# Side-chain edits in a minibinder against a bacterial DUF2283 protein

A tryptophan lies on a strand of the target, a bacterial DUF2283 domain-containing protein, in a site that mixes aromatic and aliphatic side chains with acidic ones. The binder is a helical miniprotein of 80 residues.

Target sequence: MEQVKVFHDRTGNTLTVWFGDPQDEYICEETGDEVILMKDRTGRVIGFEKLNFSVSTSEQLRVLFETVSM

Starting binder sequence: NGRRYLTDELREQLRRELGPDGADYIELIDRMEEMGYPMMAARFLKRAVRESGSPELEEAFVAYVLRVFPDPRQADSLLQ

Predicted starting complex, target first:
Amino acid sequence: MEQVKVFHDRTGNTLTVWFGDPQDEYICEETGDEVILMKDRTGRVIGFEKLNFSVSTSEQLRVLFETVSM
Amino acid sequence: NGRRYLTDELREQLRRELGPDGADYIELIDRMEEMGYPMMAARFLKRAVRESGSPELEEAFVAYVLRVFPDPRQADSLLQ
């Protein structure tokens, strides 16, 4: 089953998106642009974490999920 | 019933060094460990350590990583 998991950490101000199973994470790589790439044992990127991601205290994080078709 | 890596001593350090934020980090780390996401749990701990500025917590973080991740490539990726 295909799924995308999204974790928003309001304490640490991060947003994490998983394309693969988080249990398969082997290493992580900081890119220097406030993004961490999570990689499995084959080196495939299975997720990323955006650092310094915050939403104002008066707003909730909103996710627009839309499949684009022509 | 998952594996738990965060020790009582480290929990107390987090509460002491970070106050209310420490309690939040403990909950997040515990949840990630229980779900079987130890790398994500370790990154939450790393973030708590950076927020604290505490050399004592930095030392505890290194000990946690080396204890939880015996594979040196995996551990090194966290300790950068």

All structures and changes in binding described here come from computation rather than measurement. Each trial edits the binder and is compared with the reference, the best design up to that point.

At the start, binder helix 3 lies across the target's strands, with M40 against target W18 and R43 between target E25 and E49. Helix 2 reaches target T11 and Q23, while helix 5 follows the strand from target Y26 to C28.

## Helix 5 and the loop before helix 3

Trial 1 combines V to I at position 62 with S to A at position 77, and computed binding goes down sharply. Position 62, in helix 4, has no persistent target contact in either form. Binder S77, in helix 5, rests against target I27 and C28 and hydrogen bonds to the C28 backbone, whereas alanine only grazes I27. Binder M39, R43 and R47 also lose contacts. The missing hydroxyl is a plausible cause, although an effect of I62 on the binder's own packing cannot be excluded.

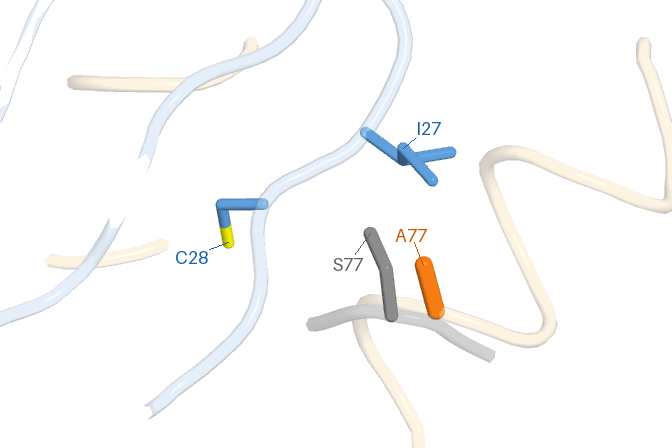
S to A at position 77, with the old side chain in gray, the new one in orange, and target I27 and C28 in blue. Here and below, any dashes link polar atoms that lie close in one sampled model; the text counts only contacts that most of the models share.

In trial 2, Y to F at position 37 lowers computed binding. Either ring at this loop position lies against target P22 and Q23, and elsewhere the salt bridge from binder R47 to target D9 disappears. The tyrosine hydroxyl seems useful, but the unchanged local contacts do not show why.

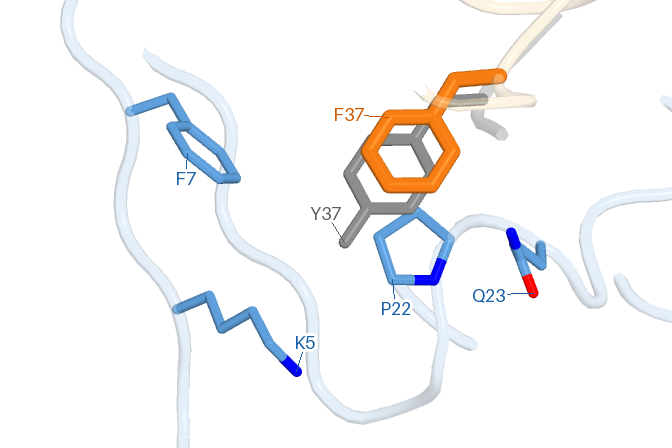
Y to F at position 37, with target K5, F7, P22 and Q23.

## Helix 3 and its flanks along the target's strands

Trial 3 changes R to Y at position 43, and computed binding falls steeply. The arginine forms salt bridges with target E25 and E49 while leaning on I36 and M38. The tyrosine variant cannot be placed reliably on the target. A rigid, neutral ring probably cannot replace a flexible chain that carries positive charge past nonpolar residues to the glutamates.

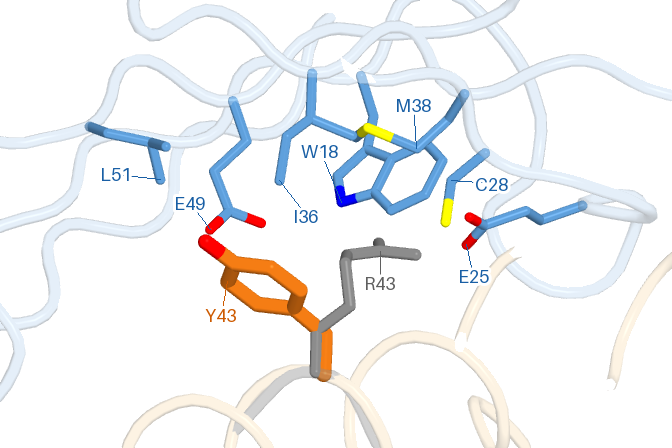
Y in place of R at position 43, laid onto the reference pose, with target W18, E25, I36, M38 and E49.

Trial 4 pairs M to L at position 40 with S to A at position 77. Computed binding goes far down. In the reference, binder M40 fits against target F7, T16 and W18, and binder S77 bonds to the target backbone; the variant has no dependable binding geometry. Branched leucine may fit the aromatic patch poorly, and alanine lacks the hydroxyl, but their effects cannot be separated.

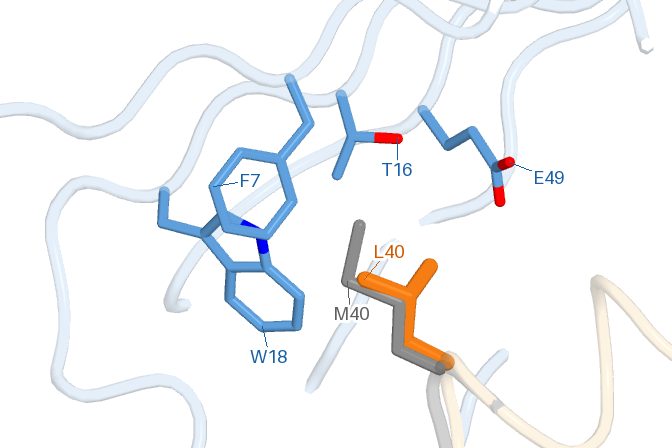
M to L at position 40, beside target F7, T16, W18 and E49.

With M to L at position 39 and R to H at position 47, trial 5 leaves computed binding about level. Binder M39 touches target E25, I27 and C28, while leucine touches E25 and Y26. Binder R47 forms salt bridges with target D9 and E49 and lies against G12 and T14, while histidine keeps only E49, through packing and a hydrogen bond. Binder D21 also gains contact with target T11. The R47 salt bridges appear dispensable, unless the other changes offset their loss. Neither edit is kept.

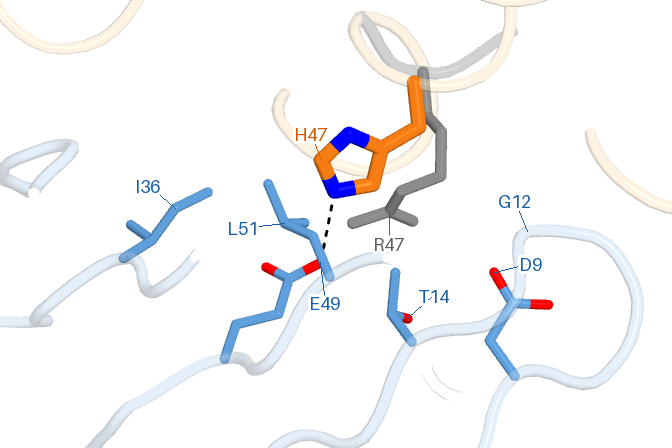
R to H at position 47, with target D9, G12, T14 and E49.

Trial 6 introduces R to D at position 43 and D to W at position 71, and computed binding drops heavily. No trustworthy arrangement of the complex emerges. Aspartate would face target E25 and E49 with a like charge, so repulsion is a reasonable inference. Replacing binder D71, a loop residue that hydrogen bonds to target Y26, may add to the cost.

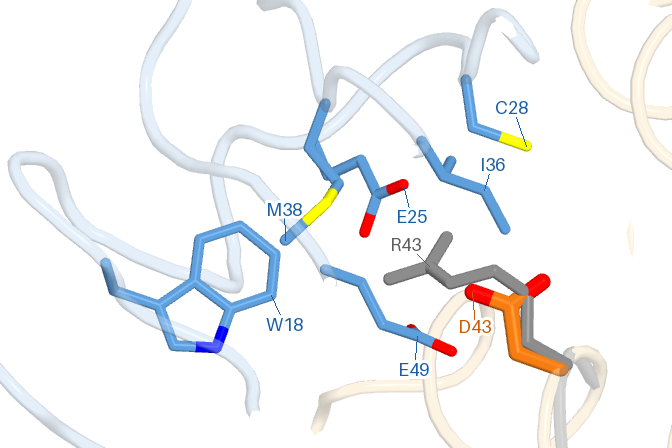
R to D at position 43, superposed on the reference pose, with target E25, I36, M38 and E49.

In trial 7, F to K at position 44 and S to R at position 77 send computed binding down. Binder F44 simply rests on target D9; lysine adds salt bridges to D9 and E49 and a hydrogen bond to T14. Binder D71 also gains a salt bridge to target R41. However, R77 only brushes target I27, C28 and E29, without serine's backbone bond, and binder M39 and R43 lose nonpolar contacts. The new charge pairs may fail to repay that loosening, though neither edit is tested alone.

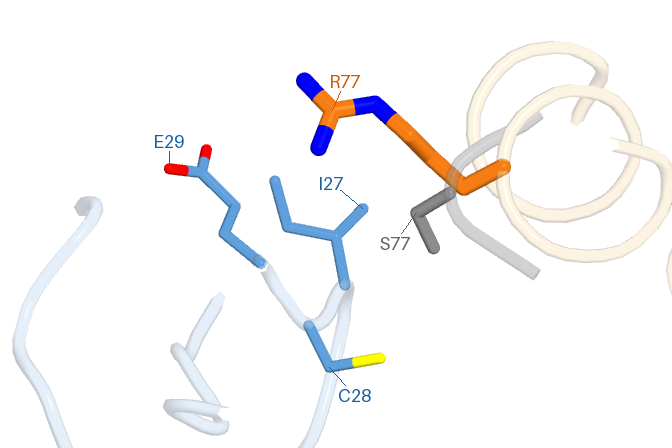
S to R at position 77, near target I27, C28 and E29.

In trial 8, F to Y at position 44 and R to N at position 47 send computed binding up. Tyrosine rests on target D9 as phenylalanine does. Asparagine trades the arginine's salt bridges and packing for a hydrogen bond to target E49, and binder D21 meets target T11. A small neutral residue may sit more easily a helical turn from binder R43, but the contacts do not establish which edit helps. Both are carried into the new reference.

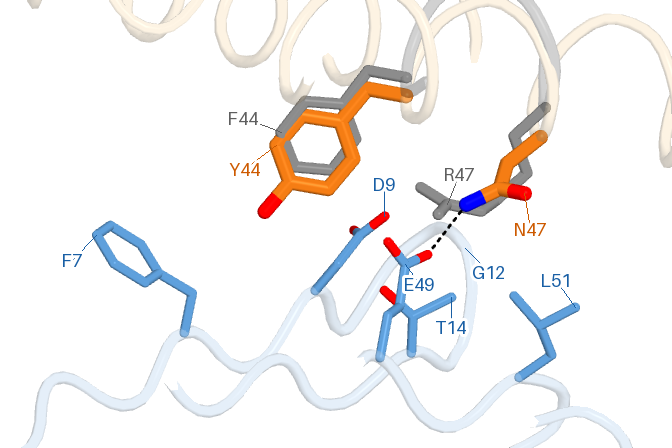
F to Y at position 44 and R to N at position 47, with target F7, D9, G12, T14 and E49.

## Around target Y26

Trial 9 changes M to Y at position 39, and computed binding goes down sharply. Tyrosine retains methionine's contacts with target E25, I27 and C28 and adds Y26, but binder R43 loses contact with target I36. Since leucine is tolerated in trial 5, alongside another edit, the larger ring may be crowding a space suited to an aliphatic chain.

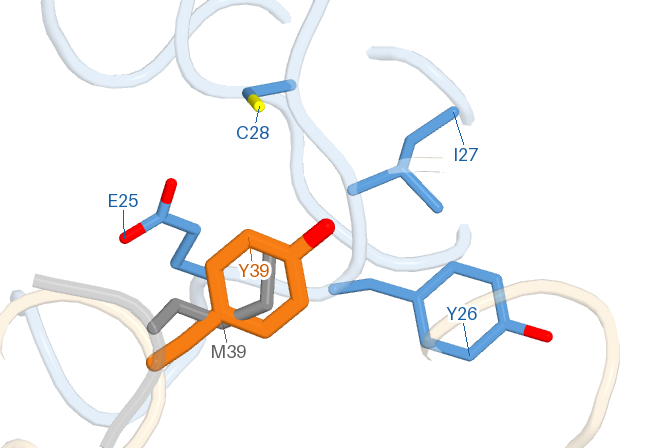
M to Y at position 39, against target E25, Y26, I27 and C28.

After R to E at position 73 in trial 10, computed binding is essentially unchanged. The arginine, in helix 5, lies against target Y26 and I27; glutamate gives up I27 but stays on Y26 and hydrogen bonds to it. Charge seems to matter little here, and the reference keeps arginine.

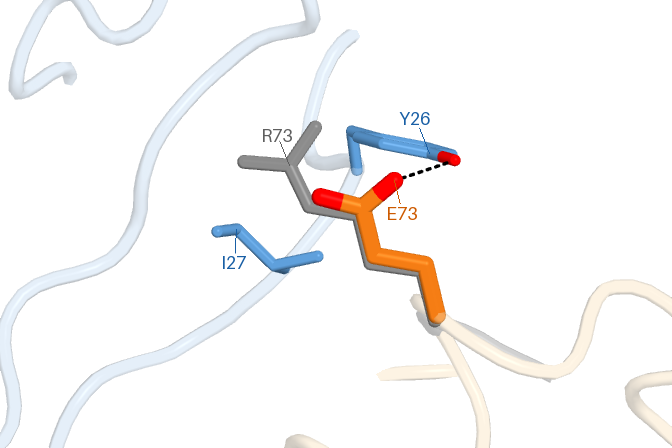
R to E at position 73, beside target Y26 and I27.

## The acidic patch and the T11 loop

Trial 11 changes Y to M at position 44, and computed binding goes up. Tyrosine rests on target D9, which methionine scarcely reaches. Binder D21 loses contact with target T11, and the hydrogen bonds from binder D24 to target T11 and from binder N47 to target E49 also disappear. These losses do not explain the gain; possibly a flexible, uncharged chain lets the helix settle more comfortably. This variant becomes the reference.

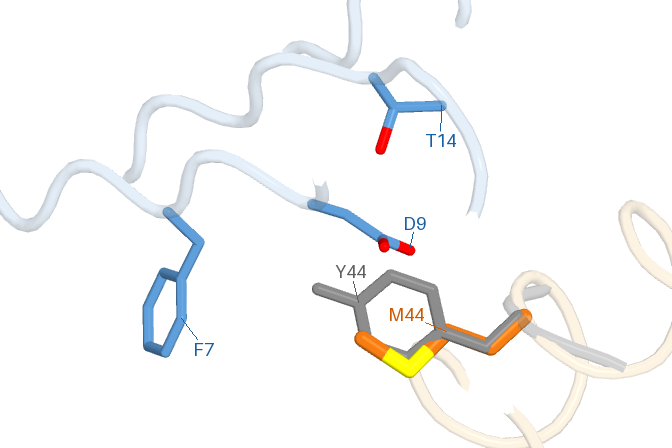
Y to M at position 44, with target F7, D9 and T14.

Trial 12 joins R to Y at position 43 with E to R at position 51, and computed binding falls a long way. Binder E51 is only marginally in touch with target T11 in the reference, and the variant's placement is uncertain. The result echoes trial 3, suggesting that an arginine farther along helix 3 cannot replace the one that pairs with target E25 and E49.

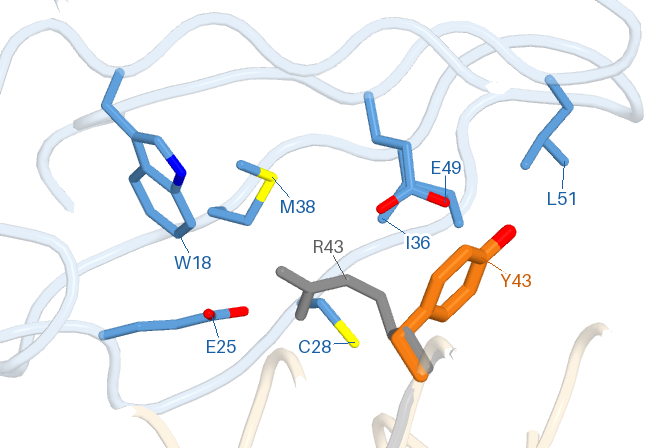
R to Y at position 43, overlaid on the reference pose, with target E25, I36, M38 and E49.

In trial 13, R to L at position 43 brings a large drop in computed binding. Leucine forms no salt bridges and only skims target E25, C28, I36, M38 and E49. Binder R50 also loses its salt bridge to target E30. New contacts from binder D21 to target T11 and from binder N47 to the target G12 backbone do not compensate. Nonpolar character alone appears insufficient without arginine's reach and charge.

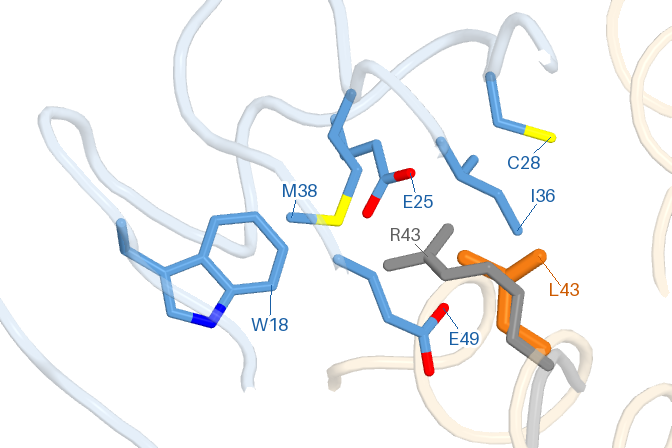
R to L at position 43, among target W18, E25, C28, I36, M38 and E49.

Trial 14 combines D to Y at position 24 with M to Y at position 44, and computed binding goes down. Binder D24, in helix 2, touches target T11; tyrosine there also contacts and hydrogen bonds to target D9. Binder Y44 returns to D9 as well, while binder Y25 loses target G12 and binder R50 loses target E30. Undoing trial 11 may be enough to account for the decline, so the effect of Y24 remains unclear.

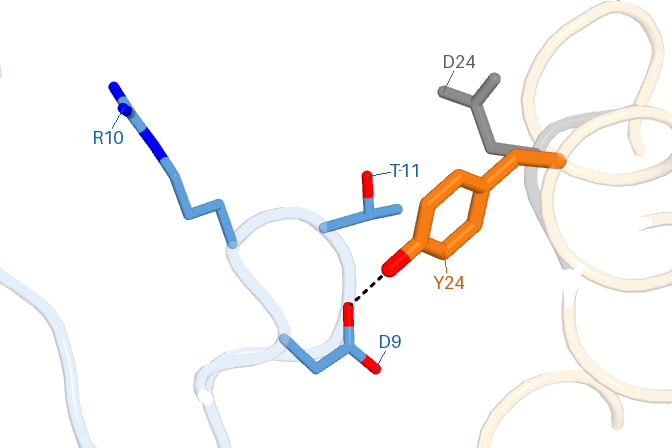
D to Y at position 24, near target D9, R10 and T11.

## The aromatic contacts and the rim

Trial 15 makes two edits in helix 5, Q to Y at position 74 and L to W at position 78. Computed binding drops steeply. Glutamine's hydrogen bond to the target Y26 backbone gives way to a tyrosine bond to E25, with packing along E25 to I27. Tryptophan settles on target C28, which leucine hardly reaches. Other contacts shift: binder M39 loses target E25 and I27, and the backbone bond to target Q23 passes from binder M35 to G36. Together, the bulky rings probably displace the binder.

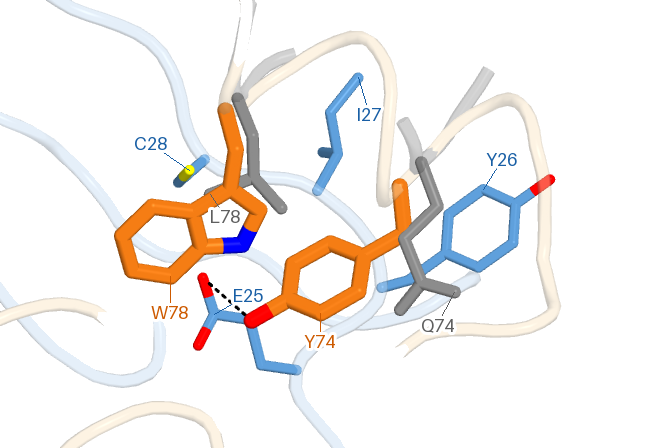
Q to Y at position 74 and L to W at position 78, along target E25, Y26, I27 and C28.

With M to V at position 40 in trial 16, computed binding goes down. Methionine spans target F7, T16 and W18, whereas valine reaches only W18. Binder Q80 gains a hydrogen bond to the target C28 backbone, but this apparently does not make up for leaving the patch underfilled.

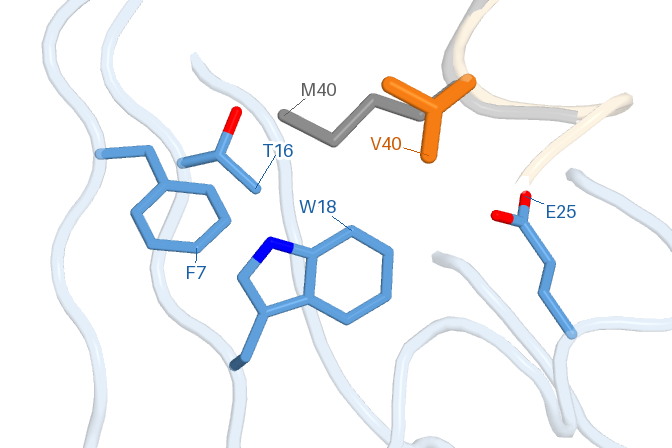
M to V at position 40, facing target F7, T16 and W18.

Trial 17 changes K to Y at position 46, and computed binding holds roughly steady. The lysine, in helix 3, forms a salt bridge with target E30, while tyrosine finds no lasting partner. Binder R50 loses its bridge to E30 too, suggesting that these charge pairs contribute little, as is common where water competes for them. The edit is not retained.

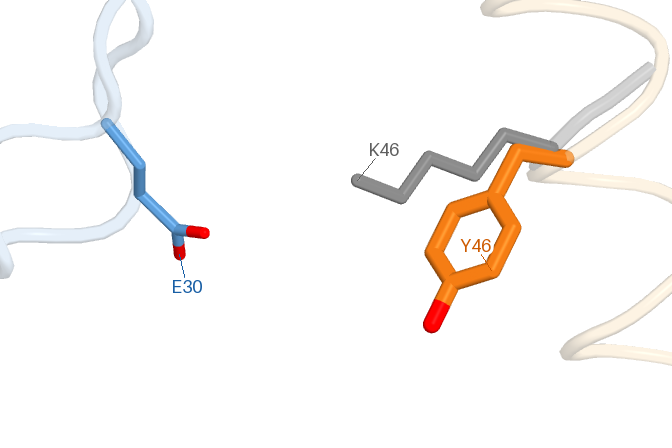
K to Y at position 46, with target E30.

In trial 18, D to S at position 24 makes no appreciable difference to computed binding. Both small polar residues touch target T11, and binder D21 joins them there in the variant. A negative charge seems unnecessary at this position, and the reference stays as it is.

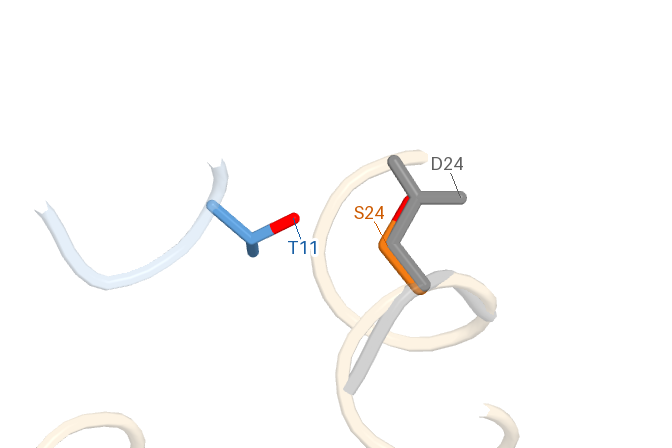
D to S at position 24, beside target T11.

## The whole interface

The best design overall comes from trial 11, and its computed binding is higher than that of the start. Its net edits are F to M at position 44 and R to N at position 47, and its interface is predicted with confidence.

Final binder sequence: NGRRYLTDELREQLRRELGPDGADYIELIDRMEEMGYPMMAARMLKNAVRESGSPELEEAFVAYVLRVFPDPRQADSLLQ

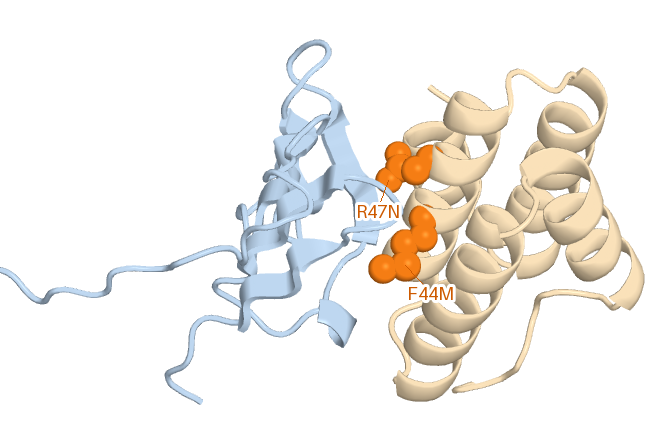
The final complex, with the target in pale blue, the binder in pale orange, and side chains that differ from the start as orange spheres.

The predictions favor an interface centered on binder helix 3. Position 43 needs arginine's combination of length and positive charge, pairing with target E25 and E49 across I36 and M38. Methionine at position 40 covers target F7, T16 and W18, and an aliphatic chain at position 39 suits the stretch from target E25 to C28. Tyrosine is preferred to phenylalanine at position 37, perhaps because it can hydrogen bond to target K5, as it does in the final model.

In helix 5, the favored designs keep Q74 and S77, polar residues that bond to the target backbone at Y26 and C28, although this evidence comes from paired edits. Near target D9, methionine outperforms tyrosine at binder position 44, and position 47 does not require arginine. Binder positions 24, 46 and 73 each tolerate a change of charge.

The predictions argue against replacing binder R43, shortening M40, or placing bulky rings at position 39 or at positions 74 and 78 together. Added salt bridges and contacts do not reliably raise computed binding, and are best avoided when they disturb the fit of binder M39 and R43.